# A nanobody against a Streptomyces PqqD family chaperone

The surface this nanobody covers is mostly helical, with exposed glutamates among nonpolar side chains, and it takes in both ends of the target chain. It belongs to a PqqD family chaperone of lasso peptide biosynthesis from Streptomyces.

Target sequence: MSLVLSPGILTTGTGTDMILLDERRGRYWCLNTTATLTLRALLGGATPERAVLILIQRYPEISAQRAEHDVTALLESLCTARLVTQT

Starting nanobody sequence: QVQLVESGGGLVQAEGSLRLSCLVSGDFLRIFPSGWYRQAPGKQREFVARISLLGVTSYADSVRGRFTISKDNSKKTLYLQMGSLQPEDTAVYYCRLDSSLGYWGQGTQVTVSS

In silico complex, binder last:
């Protein structure tokens, strides 16, 4: 699975957080630390299951079930809002 | 659009076996955990089996040891291997992607005769 930002979507952020800007609709989305790590991994070519493993390795206090829920919820939100597309 | 299409249902005698398949559009099987539910006439839909993104499986007590959930991401297909079938397993079986919106297939009928 390959994931890319949709046309017209820009990213900005420093450190551990990210903002997605939808230029055409004038909207923005703030991603917290774990969502940012997840999206960067996915945009870099990680599979969703790899993203779950990255999360629990980086944040050992997060259960595998919680990480799975968070990765799944993020992907659903991003796809629904048309911020990302699969290639 | 997320689409799920079940197949493999039918009429089978008690102690028989069936394998259900669920074809999932796109890469959504890789994105969401997935599972099977069933609904017998006059009853509420009940959980049968689930497989996580990491491949961890879980089962309802009533089917543990008799049913096996699996998936093949390359074929975009979720499976339910049902063995040792009993009349109580008669139901419409639905596949589901485990998301906040809850994507469901249309169901496939399984009928187990005595």
């Amino acid at each position: 699975m390959s994931l890319v930002l949709s046309p017209g979507i820009l990213t900005t952020g420093t450190g551990t957080d990210m903002i997605l800007l939808d230029e055409r609709r004038g909207r923005y989305w703030c991603l917290n630390t774990t969502a940012t790590l997840t999206l960067r991994a996915l945009l870099g070519g990680a599979t969703p299951e790899r993203a779950v493993l990255i999360l629990i390795q980086r944040y050992p206090e997060i259960s595998a079930q919680r990480a799975e829920h968070d990765v799944t919820a993020l992907l659903e939100s991003l796809c629904t809002a048309r911020l990302v597309t699969q290639t | 659009q997320v689409q799920l299409v079940e197949s493999g249902g039918g009429l089978v005698q008690a102690e028989g076996s069936l394998r259900l398949s669920c074809l999932v559009s796109g890469d959504f099987l890789r994105i969401f955990p997935s599972g099977w539910y069933r609904q017998a006439p006059g009853k509420q839909r009940e959980f049968v089996a689930r497989i996580s993104l990491l491949g961890v499986t879980s089962y309802a007590d009533s089917v543990r040891g008799r049913f096996t959930i699996s998936k093949d991401n390359s074929k975009k297909t979720l499976y339910l291997q049902m063995g040792s079938l009993q009349p109580e397993d008669t139901a419409v079986y639905y596949c589901r992607l485990d998301s906040s919106l809850g994507y469901w297939g249309q169901g496939t009928q399984v009928t187990v005769s005595s």

All structures and binding outcomes here are computed, not measured. Residues are numbered sequentially along each chain, without an antibody numbering scheme.

All three binding loops meet the target at the start. CDR1 spreads over target M1, P48, E68, T72, L75, E76 and Q86. CDR2 meets target E49, V52, L53 and E68, while CDR3 hydrogen-bonds to target E76.

## CDR1 and the ends of the target chain

Would D27->N likely compromise the binder's hold on the target? That is unlikely; the predicted hold tightens. Binder D27 rests against target M1 and Q86, whereas N27 keeps only the M1 contact, so added contacts do not explain the gain. Asparagine is about the size of aspartate but neutral, which suggests that a negative charge is unwelcome here. The edit is carried forward.

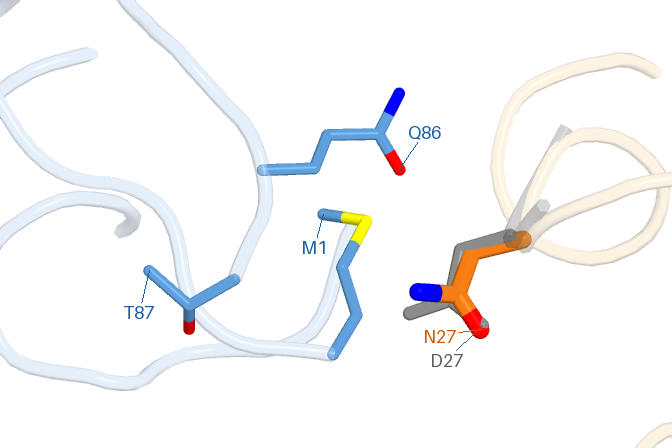
D27->N beside target M1, Q86 and T87, with the old side chain in gray, the new one in orange and target residues in blue. These views use one predicted model apiece and draw its polar contacts as dashes; the discussion ignores those that don't recur across predictions.

## CDR2 and the helices around target V52 and E68

In which direction does binder L53->H push predicted binding? Sharply downward from the best design so far. Binder L53 lies against target E68 and hydrogen-bonds to it through its backbone, but with histidine the complex cannot be placed reliably. A flat, polar ring may fit poorly where leucine offers a flexible hydrocarbon surface. Leucine stays.

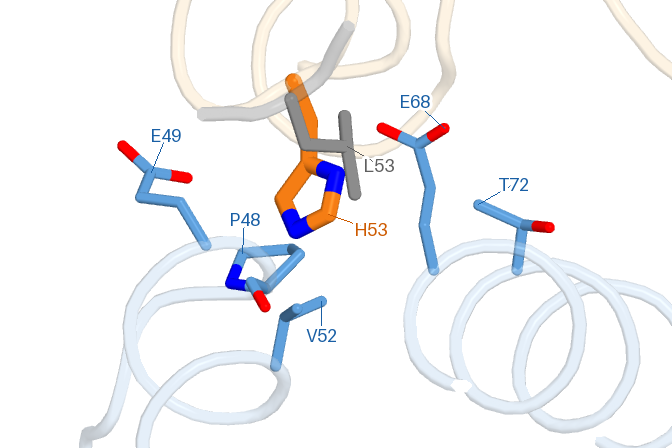
Binder L53->H, laid onto the earlier design's pose, near target V52, E68 and T72.

Is L54->R predicted to be a gain-of-affinity edit? No, modelled affinity falls greatly. Binder L54 sits against target E49, V52 and L53, and the arginine variant has no dependable binding mode. Although arginine could in principle pair with E49, the rest of this patch is nonpolar, and burying a long, charged side chain there is probably costly. The edit is dropped.

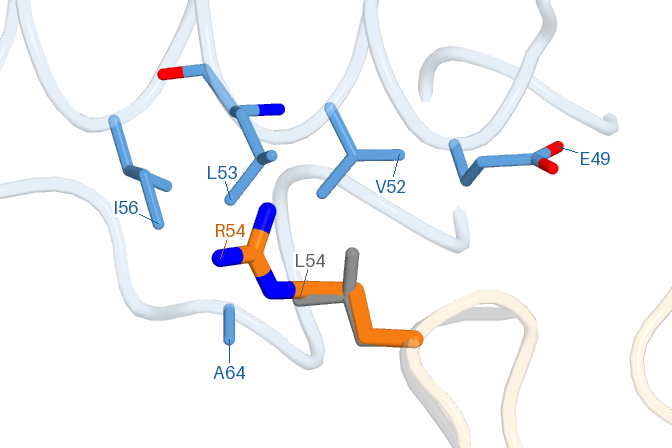
L54->R, superimposed on the earlier design's pose, near target E49, V52 and L53.

True or false: is the binder's L53->V variant expected to bind less tightly than the best design so far? True, and by a wide margin. Leucine's contacts with target E68 give way to an uncertain placement of the whole binder. Valine is also nonpolar, so hydrophobicity alone seems insufficient. Being shorter and branched next to the backbone, it may fail to fill the same space. Leucine is retained.

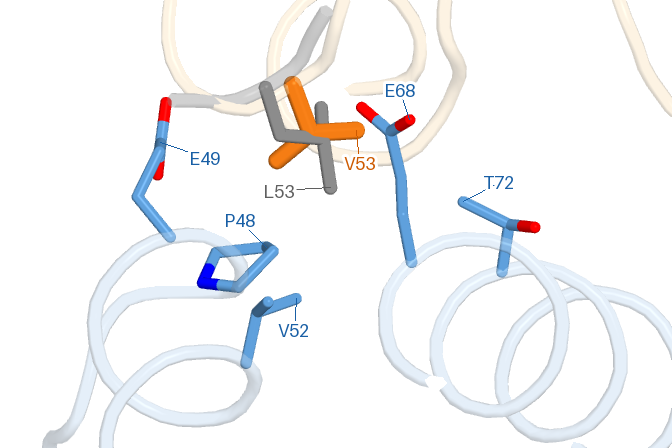
Binder L53->V near target V52, E68 and T72.

Is the binder's L53->F variant likely to gain or lose affinity? It is likely to lose a great deal. The model offers no trustworthy arrangement to replace leucine's fit against target E68. Phenylalanine supplies more nonpolar surface, but as a broad, rigid ring. Together with the valine result, this points to a requirement for shape, and the edit is set aside.

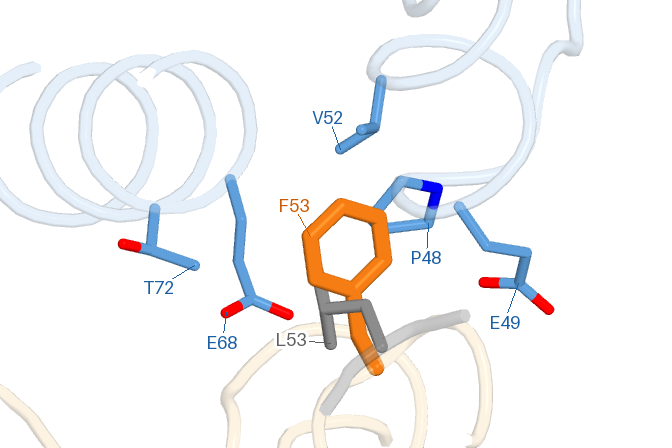
Binder L53->F, laid onto the earlier design's pose, with target P48, V52, E68 and T72.

## The edge of CDR3

Would Y103->R likely weaken the binder's grip? Yes, the predicted grip is much weaker. Binder Y103 only grazes target E76, yet with arginine the docking becomes unreliable. So slight a contact does not explain the loss. Tyrosine may help support the loop, and a positive charge near a glutamate is evidently no guarantee of improvement. Tyrosine stays.

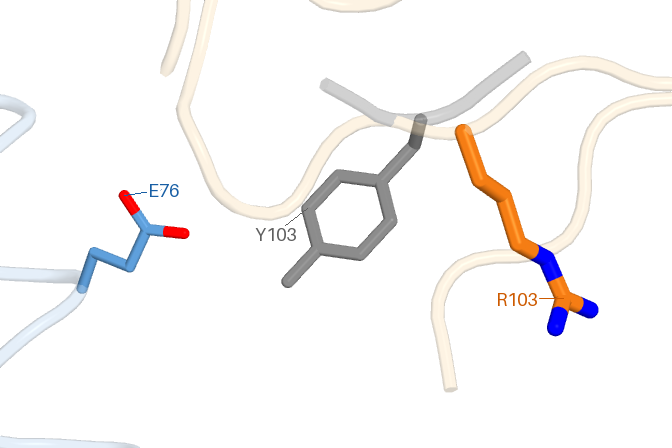
Y103->R, superimposed on the earlier design's pose, beside target E76.

## CDR1 near target M1 and P48

Which way does R30->E move computed binding? Upward. In the best design so far, binder R30 forms a salt bridge with target E49. E30 instead hydrogen-bonds to the backbone of target M1 and lies against M1 and P48, while binder L54 loses its contact with target E49.

Reversing the charge thus changes the residue's partners. A carboxylate is a good acceptor for backbone hydrogen bonds, and this attachment may be worth more than a surface salt bridge. E30 joins N27 in the best design so far.

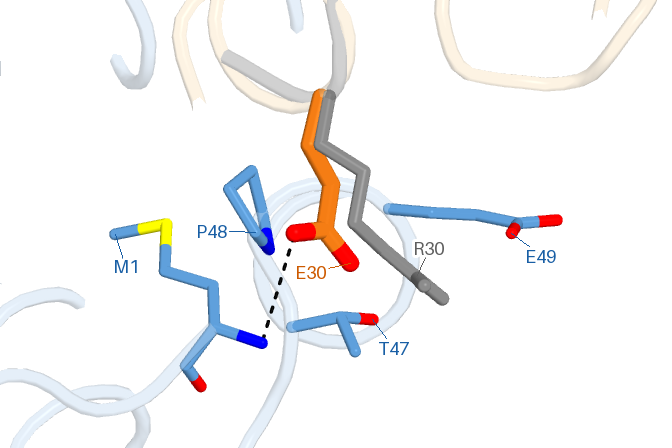
R30->E among target M1, T47, P48 and E49.

## CDR3 and target E76

Does D98->I bring a predicted gain in affinity? No, it is about unchanged. Neither residue at this binder position keeps a consistent contact with the target, but the interface shifts elsewhere. Binder E30 reaches target T47, binder S99 hydrogen-bonds to target E76, and binder L101 settles against that same glutamate. Meanwhile binder R50 loses its salt bridge with target E68. These changes may cancel out, and D98 is kept.

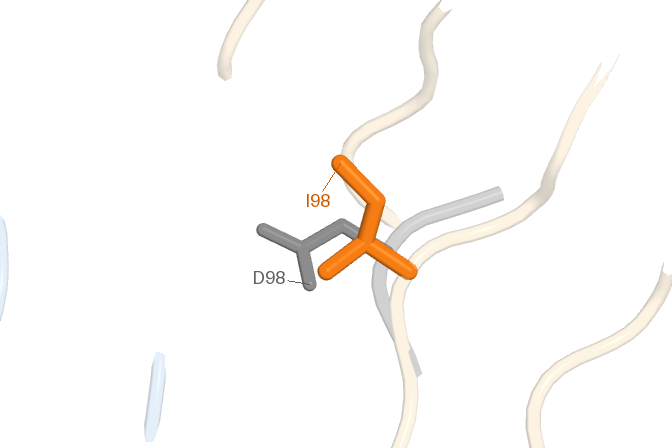
D98->I, with no target residue close enough to be drawn.

True or false: does the S100->T variant bind less tightly in the model than the best design so far? False; predicted binding is roughly equal. Binder S100 hydrogen-bonds to target E76 through both backbone and side chain, and T100 does the same. Threonine preserves the hydroxyl, and its extra methyl group appears to add nothing useful. The edit is not adopted.

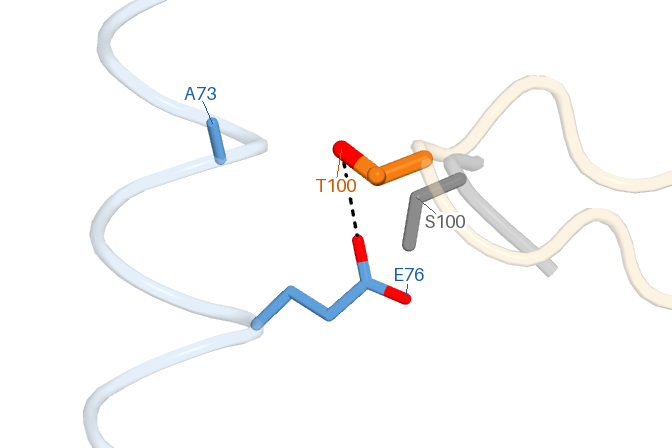
S100->T beside target A73 and E76.

## CDR1 at the target's amino terminus

Should the E30->F variant be expected to gain or lose affinity? It is expected to lose heavily. Binder E30 touches target M1 and P48 and bonds to the M1 backbone, whereas the phenylalanine variant cannot be positioned with confidence. Both glutamate and the earlier arginine find polar partners from this position. A bulky ring can make neither interaction, which may account for the loss. E30 stays.

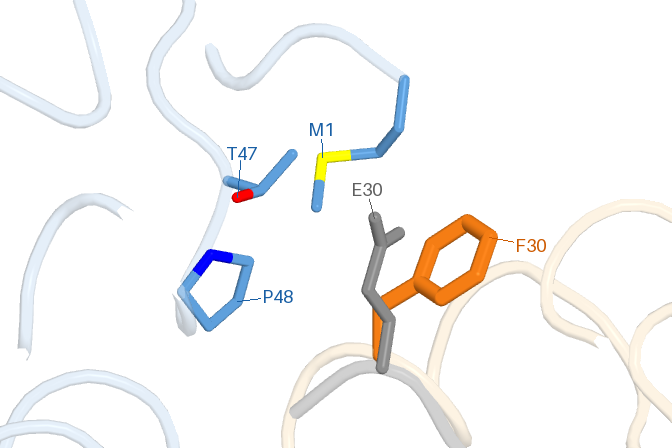
E30->F near target M1, T47 and P48.

## CDR2 against target E68

Would binder L53->Y likely compromise the hold on the target? Yes, probably severely. Where leucine fits against target E68, tyrosine leaves the binding mode unresolved, so adding a hydroxyl does not rescue an aromatic ring. Histidine, valine, phenylalanine and tyrosine differ widely in polarity, but all lack leucine's combination of length and branching. That geometry is plausibly what matters, and leucine remains.

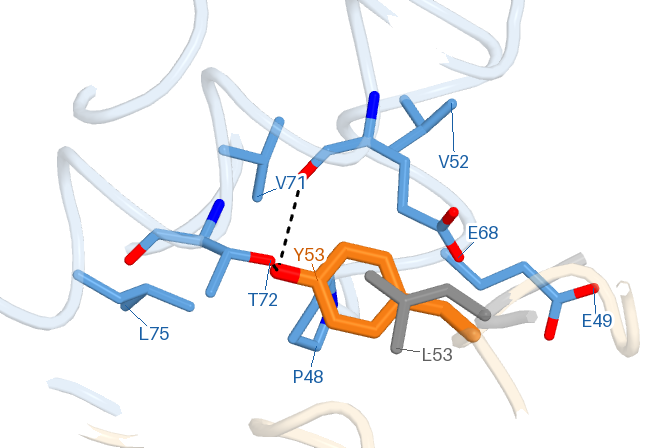
Binder L53->Y among target V52, E68, V71, T72 and L75.

## CDR3 along the helix bearing target E76

In which direction does S100->N shift predicted binding? Upward. Binder N100 keeps the backbone hydrogen bond to target E76 but gives up the one made by the serine side chain. Its neighbors step in: binder S99 gains a hydrogen bond to E76, and binder L101 comes to rest against it.

Asparagine may let more of the loop gather around this glutamate. The same neighboring contacts appear with D98->I, but here they come without the loss of a salt bridge. N100 is carried forward with N27 and E30.

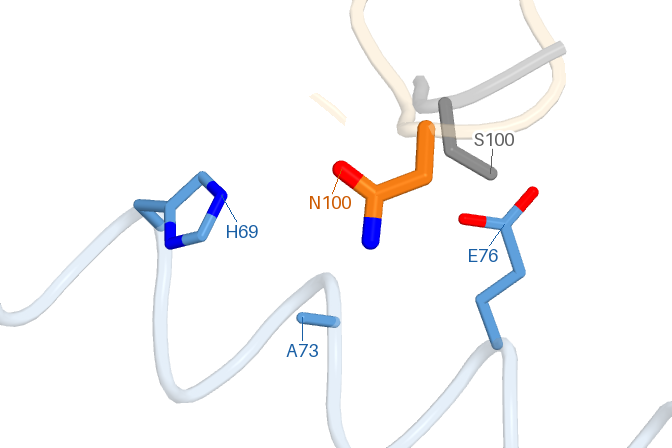
S100->N near target H69, A73 and E76.

## The base of CDR2

Is S52->G a gain-of-affinity edit in the model? No, it greatly reduces predicted affinity. Binder S52 and G52 both make only glancing contact with target E68, so the contacts leave this result unexplained. Glycine allows much more backbone freedom and could loosen the loop that presents binder L53 and L54. Serine is kept.

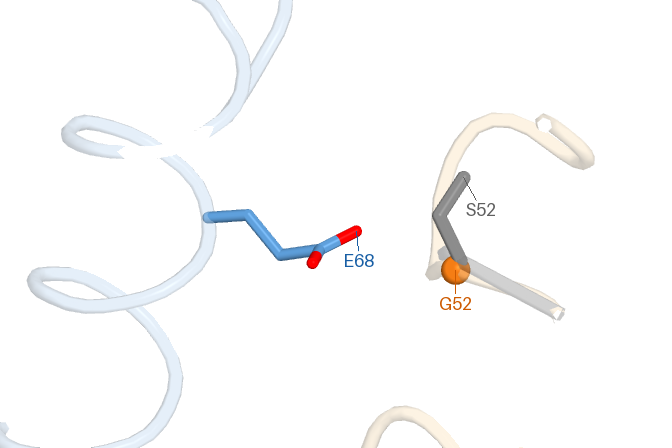
S52->G beside target E68.

## CDR1 near target C79 and Q86

True or false: is the N27->M variant predicted to bind less tightly than the best design so far? False; it is predicted to bind far more tightly. By this stage binder N27 touches target M1 and hydrogen-bonds to target Q86. M27 lies against target C79 instead, a suitable partner for a flexible, nonpolar side chain.

Next door, binder F28 now rests on target M1 and Q86 and bonds to Q86 through its backbone, while binder F32 loses contact with target E76. The benefit probably reflects this rearrangement of the loop as well as the methionine's own contact. M27 replaces N27 in the best design so far.

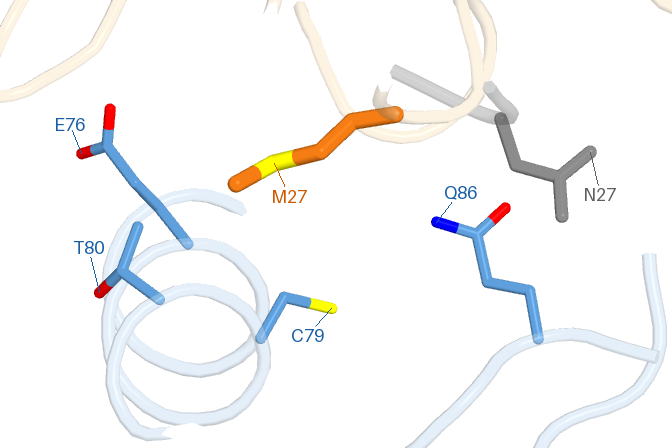
N27->M, with the old binder laid onto the new pose, near target E76, C79, T80 and Q86.

Is the F28->L variant more likely to gain affinity or to lose it? A large loss is likely. Binder F28 covers target M1 and Q86, but the leucine variant yields no convincing complex. Leucine keeps the nonpolar character and could in principle make the same backbone bond, so the ring's broad face may be what seats this stretch of the loop. F28 stays.

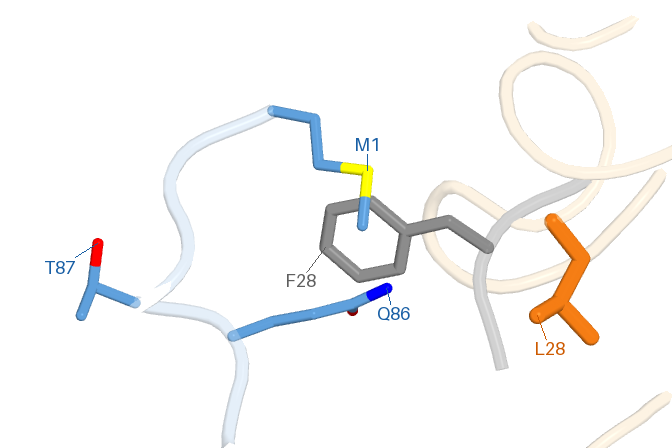
F28->L beside target M1, Q86 and T87.

Would F28->T likely loosen the binder's hold? Yes, the predicted hold weakens, though less than with leucine. Binder T28 still touches target M1 and Q86 but lacks the backbone hydrogen bond to Q86. Packing is also lost between binder E30 and target M1, binder I31 and target T72, and binder Y103 and target E76.

Both smaller replacements fall short, consistent with the ring helping to position the wider interface. The contacts do not reveal why threonine is better tolerated than leucine. Phenylalanine is retained.

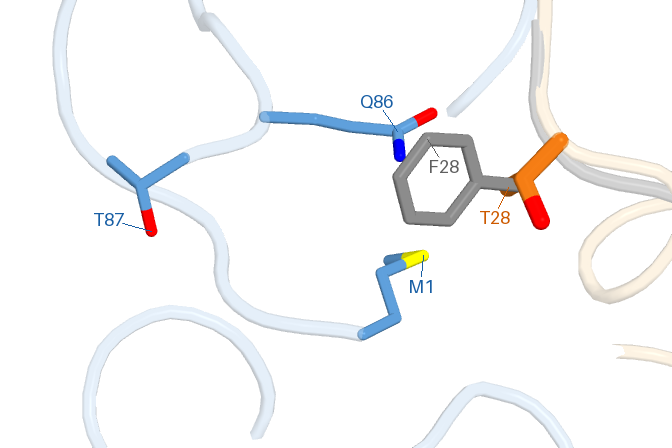
F28->T beside target M1, Q86 and T87.

## The interface as a whole

The best design overall carries D27->M, R30->E and S100->N, and its predicted binding is far better than that of the starting nanobody.

Final sequence: QVQLVESGGGLVQAEGSLRLSCLVSGMFLEIFPSGWYRQAPGKQREFVARISLLGVTSYADSVRGRFTISKDNSKKTLYLQMGSLQPEDTAVYYCRLDSNLGYWGQGTQVTVSS

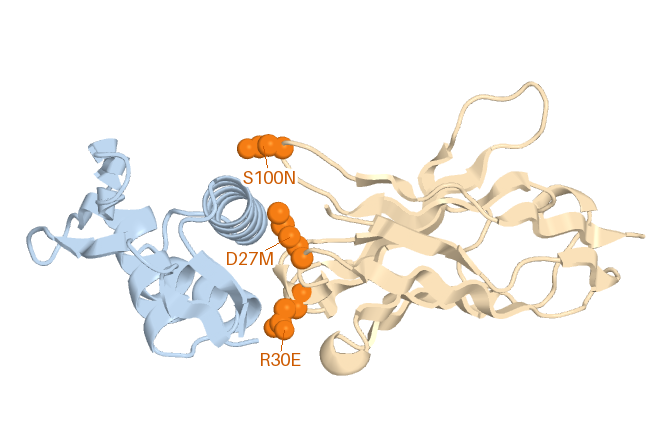
The final complex, with the target in pale blue, the binder in pale orange and the side chains that differ from the start as orange spheres.

In CDR1, the predictions favor a flexible, nonpolar methionine at 27 against target C79, phenylalanine at 28 over target M1 and Q86, and glutamate at 30 to bond with the M1 backbone. Binder I31, F32 and P33 gather around target T72, although no variant tests them. In CDR3, they favor asparagine at 100, which in the final complex hydrogen-bonds to target H69 and joins binder S99, L101 and Y103 in bonding to target E76.

In CDR2, the predictions favor keeping serine at 52, leucine at 53 against target E68, and leucine at 54 on the nonpolar patch of target V52 and L53. They argue against smaller side chains at binder position 28, phenylalanine at 30, glycine at 52, rings or valine at 53, and arginine at 54 or 103, even with a target glutamate nearby.